Tuning a nanobody against the response regulator KdpE

The starting design is a 117-residue nanobody that sits along a helix of its target, the OmpR-family KDP operon response regulator KdpE from Dehalogenimonas. Every structure and binding outcome here comes from a prediction model, and none has been measured.

Target: MKILVIEDDRDIVDFISLALGIGWPGIEIEVADTGEKGIDMAGKVKPDVVTVDLGLPGLNGFEVIKSIRVFSKVPIIVLTVRGEEKDIVRGLELGADEYVVKPFGQMELIARIRALIRRNQAKGELKPLVYGSLTFDAAKRLVNTGGRDTILTTTEANILEQLMSKPGETATHSAIAEKLWGSNYPEASEAIKVHIRHIREKIESDPGKPQIILTRFGVGYYLAKPV

Starting nanobody: QVQLQESGGGLVQPGGSLRLSCAASGSNIDINNAGWYRQAPGKQRELVAAIFTSGKTIYADSVKGRFTISRDNAKNTVYLQMNSLKPEDTAVYYCTAGIGRIIRDYWGQGTQVTVSS

Residues are numbered sequentially along each chain, with no antibody numbering scheme. The target helix has an acidic patch at Asp11 and Asp14, followed by a greasier stretch at Phe15, Leu18 and Ile22. The nanobody's Asn33, in CDR1, and Thr53, in CDR2, hydrogen bond to Asp14, while Ser54 bonds to Asp11. Its Phe52 lies across the helix, with Ala50 and Ile58 on the greasy stretch. Framework residues Tyr37 and Trp107 meet the helix farther along, and Ile103 in CDR3 reaches a neighboring strand. Each mutant is built from, and compared with, the best design so far, which we call the parent.

The first mutant is Lys56Arg in CDR2, where the lysine only grazes the target's Asp11. Per the model, the change probably lowers affinity. The mutant cannot be placed reliably on the target, so there are no new contacts to read, and it is unclear why one positive side chain should fare worse than another. Lys56 stays.

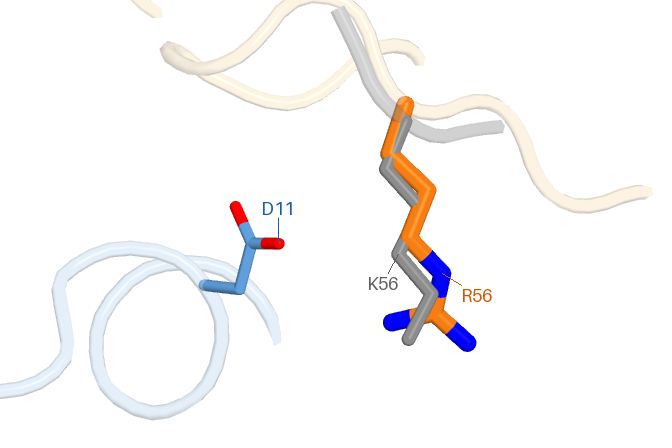
Lys56Arg near Asp11, with the old side chain in gray, the new one in orange and target residues in blue. In every panel, a dashed line is a polar contact in that particular model; the description keeps to bonds found in a majority of the models.

Gly35Ser adds a small polar side chain in CDR1, where the glycine brushes the target's Leu18. The predicted verdict is worse binding. Again no dependable complex emerges. A hydroxyl may be unwelcome so near a leucine, though that is a guess, and the glycine is kept.

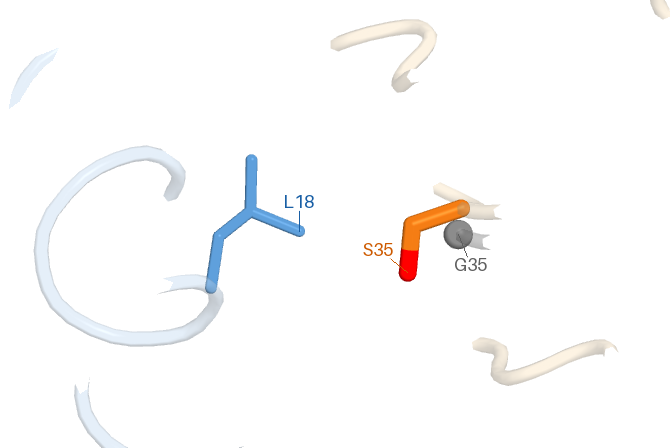
Gly35Ser beside the target's Leu18.

Ile102Leu alters a CDR3 residue that has no lasting contact with the target. Predicted affinity turns out lower, and the model is unsure where the mutant sits. Contacts cannot explain this one, although moving the side chain's branch point might affect the loop's shape. The parent is unchanged.

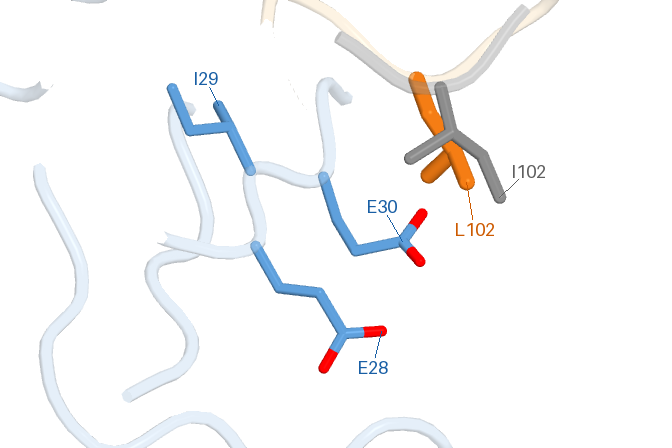
Ile102Leu with the target's Glu28, Ile29 and Glu30.

Ser54Ile replaces the CDR2 serine that hydrogen bonds to the target's Asp11. Against the parent, this mutant ranks lower for predicted binding, and its placement is uncertain. Isoleucine has no hydroxyl to offer and would put a greasy group beside a charge, which plausibly accounts for the loss. Ser54 remains.

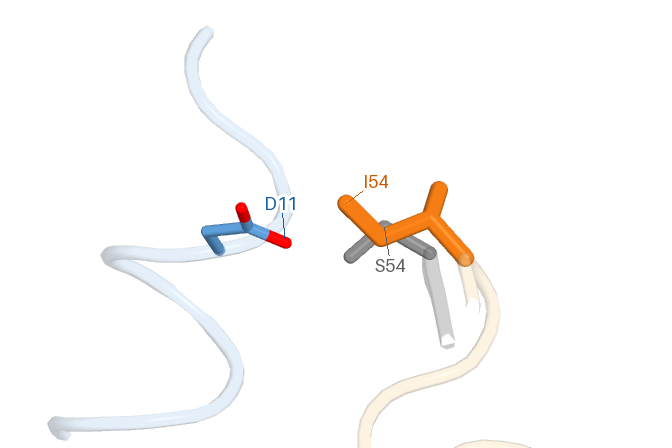
Ser54Ile near the target's Asp11, with the mutant overlaid on the parent's pose.

Ile58Tyr changes a CDR2 residue that rests against the target's Phe15. The mutant shows greatly improved binding in the model. Tyrosine keeps the Phe15 contact and adds a hydrogen bond to Gln106, on another target helix. The nanobody's framework Leu47 also joins in, touching Leu18 and making a backbone hydrogen bond with Gln106. A ring with a polar tip seems well suited to spanning a greasy surface and an amide beyond it. This mutant becomes the parent.

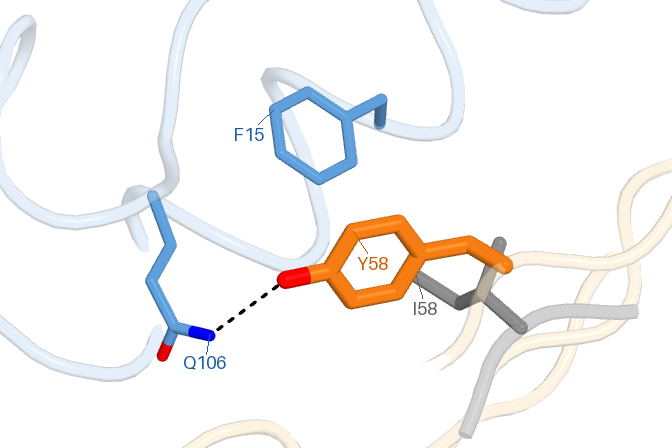
Ile58Tyr with the target's Phe15 and Gln106.

Ala34Tyr and Phe52Glu come together. Ala34, in CDR1, lightly touches the target's Leu18, while Phe52 covers Asp11, Asp14, Phe15 and Leu18. Per the model, the pair probably lowers affinity a great deal, and no trustworthy pose is found. Glutamate would bring a negative charge up to the aspartates, and tyrosine may be too large for the alanine's place. Either or both could be responsible, and neither is kept.

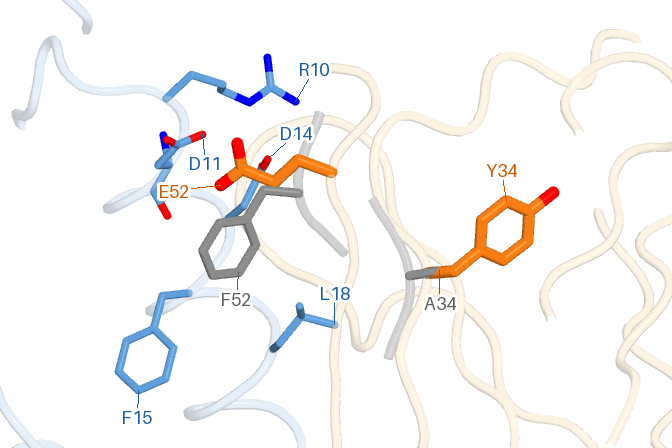
Ala34Tyr and Phe52Glu overlaid on the parent's pose, with the target's Arg10, Asp11, Asp14, Phe15 and Leu18.

Another pair, Phe52Leu and Tyr58Ile, swaps out the ring lying across the helix and the ring linking the target's Phe15 and Gln106. The computed verdict is weaker binding. Leu52 holds on to Asp11 alone, and Ile58 still meets Phe15 but cannot bond to Gln106. Leu47 loses its bond to Gln106 too, while Ser54 gains a backbone bond to Asp11. Shorter reach is the likely problem, though this mutant cannot divide the blame. Both rings stay.

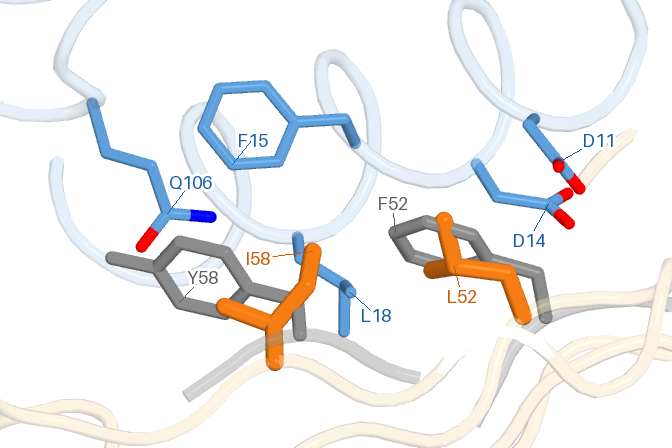
Phe52Leu and Tyr58Ile with the target's Asp11, Asp14, Phe15, Leu18 and Gln106.

Phe52Tyr adds just a hydroxyl to the ring over the target's Asp11, Asp14, Phe15 and Leu18. Modelled affinity turns out lower. The tyrosine touches the same residues, but things shift around it. Tyr58 leaves Phe15 and Leu47 loses its Gln106 bond, while Tyr37, Leu47 and Asp105 pick up contacts with the target's Gly21, Ile22 and Ser17, respectively. Accommodating the hydroxyl may nudge the nanobody into a poorer seat, and Phe52 is retained.

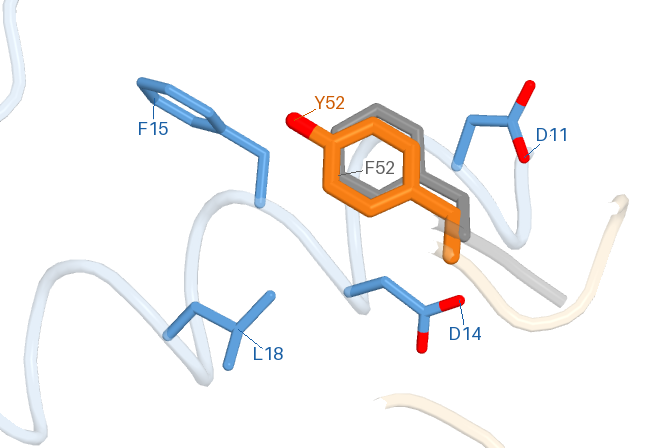
Phe52Tyr over the target's Asp11, Asp14, Phe15 and Leu18.

Asp105Gly removes a CDR3 side chain that skims the target's Ser17 and Leu18. Benchmarked against the parent, the mutant ranks about equally for predicted binding. Glycine makes no persistent contact, which suggests the aspartate contributes little. With nothing gained, the parent stands.

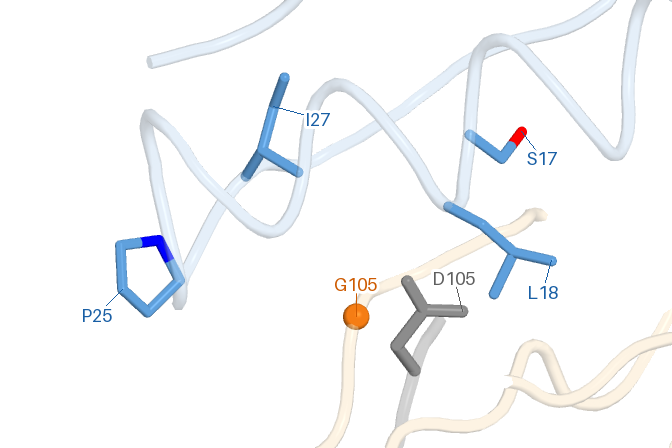
Asp105Gly with the target's Ser17, Leu18, Pro25 and Ile27.

Ile103Phe enlarges a CDR3 residue that, in this parent, leans on the target's Val31. The mutant shows reduced binding in the prediction. Phenylalanine touches the same valine and gains no new partner, so the contacts give no clear reason for the drop. The change is discarded.

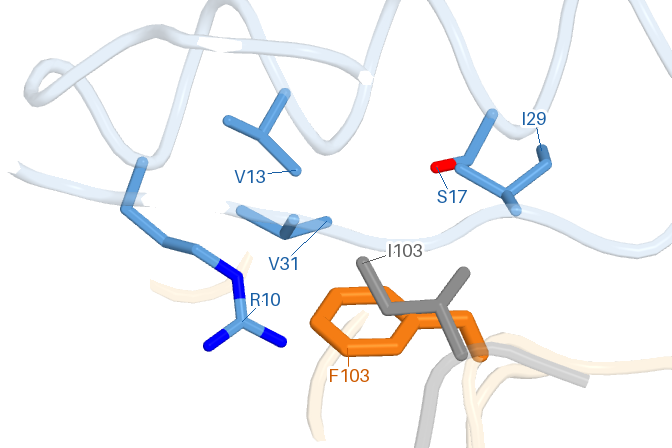
Ile103Phe among the target's Arg10, Val13, Ser17, Ile29 and Val31.

Asn33Pro replaces the CDR1 asparagine that sits against the target's Asp14 and hydrogen bonds to it. Per the model, this probably raises affinity. Proline gives up the hydrogen bond but stays against Asp14 and now reaches Leu18. The added nonpolar contact, perhaps helped by a stiffer loop, appears to be worth more than the lost bond. The Pro33 mutant is the new parent.

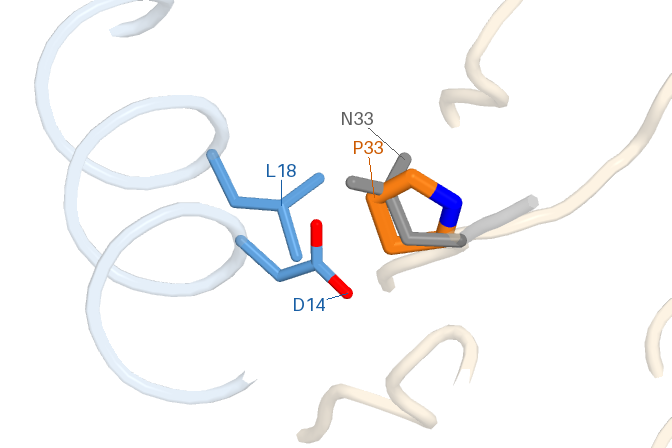
Asn33Pro with the target's Asp14 and Leu18.

Tyr58Ile is now tried alone, removing the ring that touches the target's Phe15 and bonds to Gln106. The model's verdict is worse binding. Here the isoleucine makes no stable contact with the target at all. That supports the idea that this position needs tyrosine's length and polar tip, so Tyr58 stays.

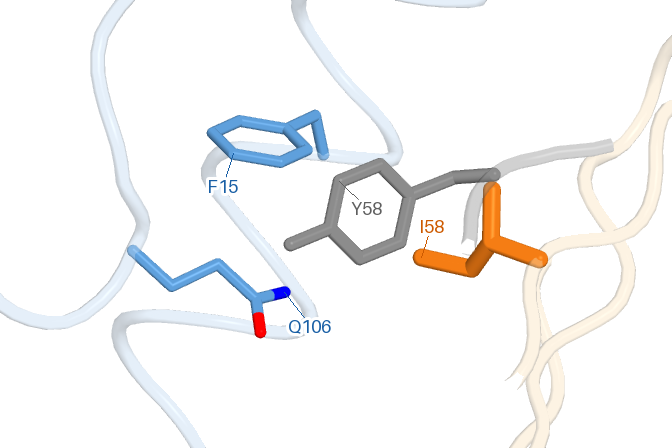
Tyr58Ile with the target's Phe15 and Gln106.

Phe52Tyr is next paired with Ile103Leu. Phe52 still spans the target's Asp11, Asp14, Phe15 and Leu18, and Ile103 now rests on Ser17. Expected affinity comes out lower. Tyr52 loses Leu18, and Leu103 makes only glancing contact with Ser17, Leu18, Gly21, Gly26 and Ile27. Since the tyrosine was unfavorable alone in an earlier parent, the leucine's share is uncertain. Neither carries forward.

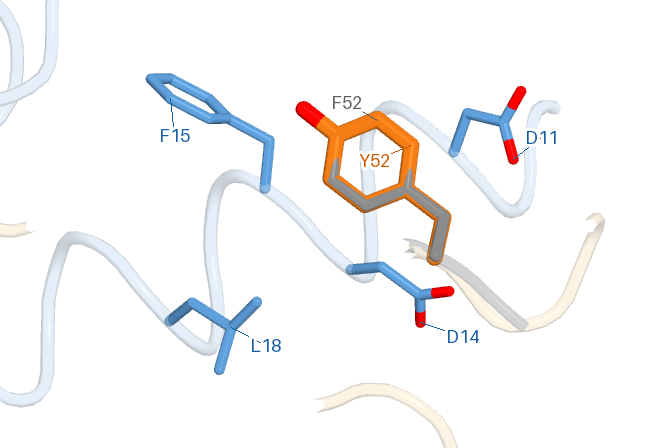
Phe52Tyr with the target's Asp11, Asp14, Phe15 and Leu18.

Phe52His puts a smaller, polar ring in place of the one covering the target's Asp11, Asp14, Phe15 and Leu18. Next to the parent, it ranks far lower for predicted binding, and the model cannot settle on a pose. Being aromatic is apparently not enough, perhaps because histidine is a poor match for Phe15 and Leu18. The parent keeps Phe52.

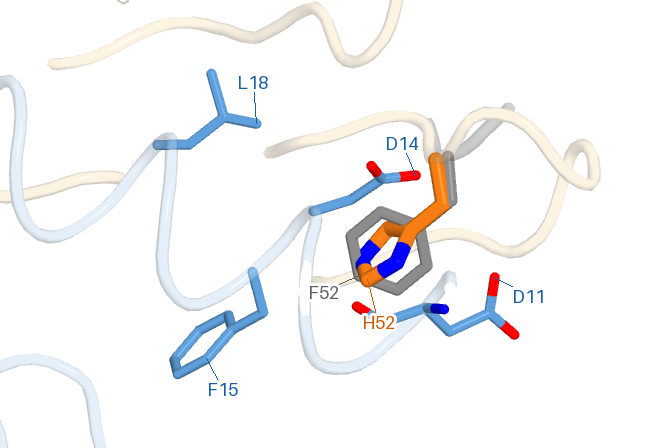
Phe52His with the target's Asp11, Asp14, Phe15 and Leu18.

Phe52Leu, by itself this time, puts a nonpolar side chain with no ring at that same spot on the helix. The mutant shows weaker computed binding. Leucine touches the target's Asp11 and Asp14 but loses Phe15 and Leu18. Taken together, the substitutions here suggest a need for a side chain that is both broad and entirely nonpolar. Phe52 stays.

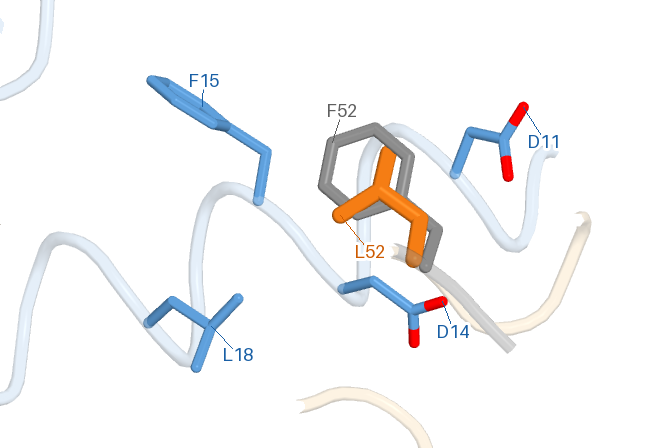
Phe52Leu with the target's Asp11, Asp14, Phe15 and Leu18.

Ile103Arg and Asp105Ile change CDR3 together. In the parent, Ile103 lies against the target's Ser17 and Asp105 just brushes Gly21. Per the model, the pair probably boosts affinity. Arg103 forms a backbone-to-backbone hydrogen bond with the target's Ile29, and Ile105 settles against Ser17, Gly21, Ile27 and Ile29. The nanobody's unchanged Arg104 gains a salt bridge to Glu28. The loop seems to lie along the target strand, with the new isoleucine filling a largely nonpolar spot between strand and helix. Neither change is tested alone, so the credit belongs to the pair, and both pass into the parent.

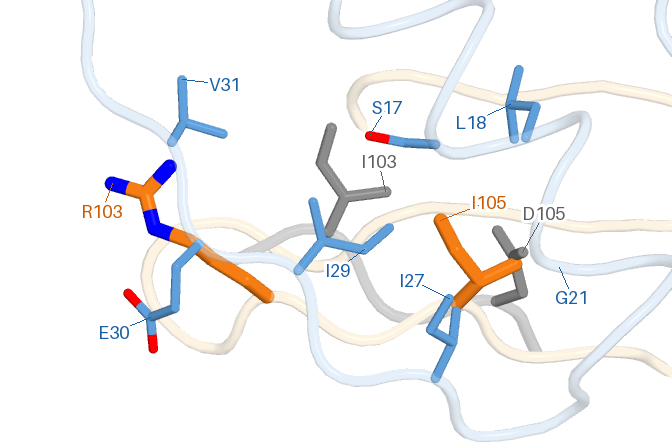
Ile103Arg and Asp105Ile with the target's Ser17, Leu18, Gly21, Ile27, Ile29, Glu30 and Val31.

Phe52Leu is tried in this new parent, where the ring contacts the target's Asp11, Asp14 and Phe15. The predicted verdict is poorer binding. Leucine keeps the aspartates but misses Phe15. The nanobody's Thr53 gains contact with Arg10, while Lys56 slips off Asp11 and Ile105 off Ile29. The remodelled CDR3 does not seem to make up for the missing ring, and Phe52 is kept.

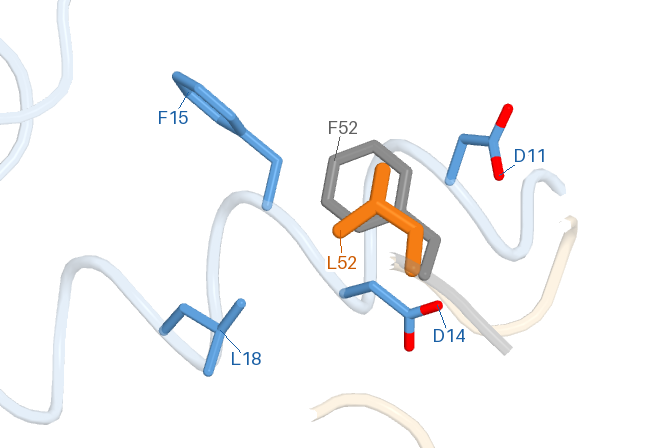
Phe52Leu with the target's Asp11, Asp14, Phe15 and Leu18.

The best design overall carries Asn33Pro, Ile58Tyr, Ile103Arg and Asp105Ile. It is predicted to bind far better than the start, and the model is confident in its interface.

Final nanobody: QVQLQESGGGLVQPGGSLRLSCAASGSNIDINPAGWYRQAPGKQRELVAAIFTSGKTYYADSVKGRFTISRDNAKNTVYLQMNSLKPEDTAVYYCTAGIGRIRRIYWGQGTQVTVSS

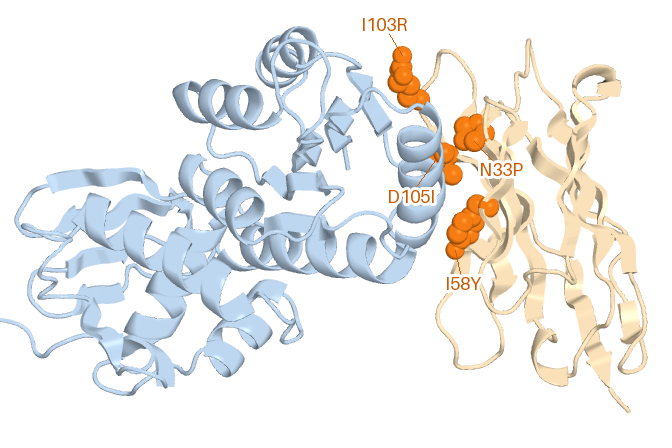
The whole final complex, with the target in pale blue, the nanobody in pale orange and side chains that differ from the start as orange spheres.

So what does this target want from a binder? The predictions favor nonpolar cover over the middle of its helix, with polar partners at the edges. The nanobody needs phenylalanine at 52, across Asp11, Asp14 and Phe15, and tyrosine at 58, bridging Phe15 and Gln106. Proline at 33 suits the surface of Asp14 and Leu18. The hydroxyls of Thr53 and Ser54 serve the acidic patch, while framework Tyr37, Leu47 and Trp107 hold the stretch from Phe15 to Ile22. In CDR3, the favored arrangement combines a backbone bond from Arg103 to Ile29, a positive Arg104 facing Glu28 and a greasy Ile105 between helix and strand.

The predictions argue against a smaller or more polar residue at 52, isoleucine at 54 or 58, and phenylalanine at 103. They also discourage modest-looking swaps at Gly35, Lys56 and Ile102, a reminder that a residue with little or no target contact is not necessarily free to change.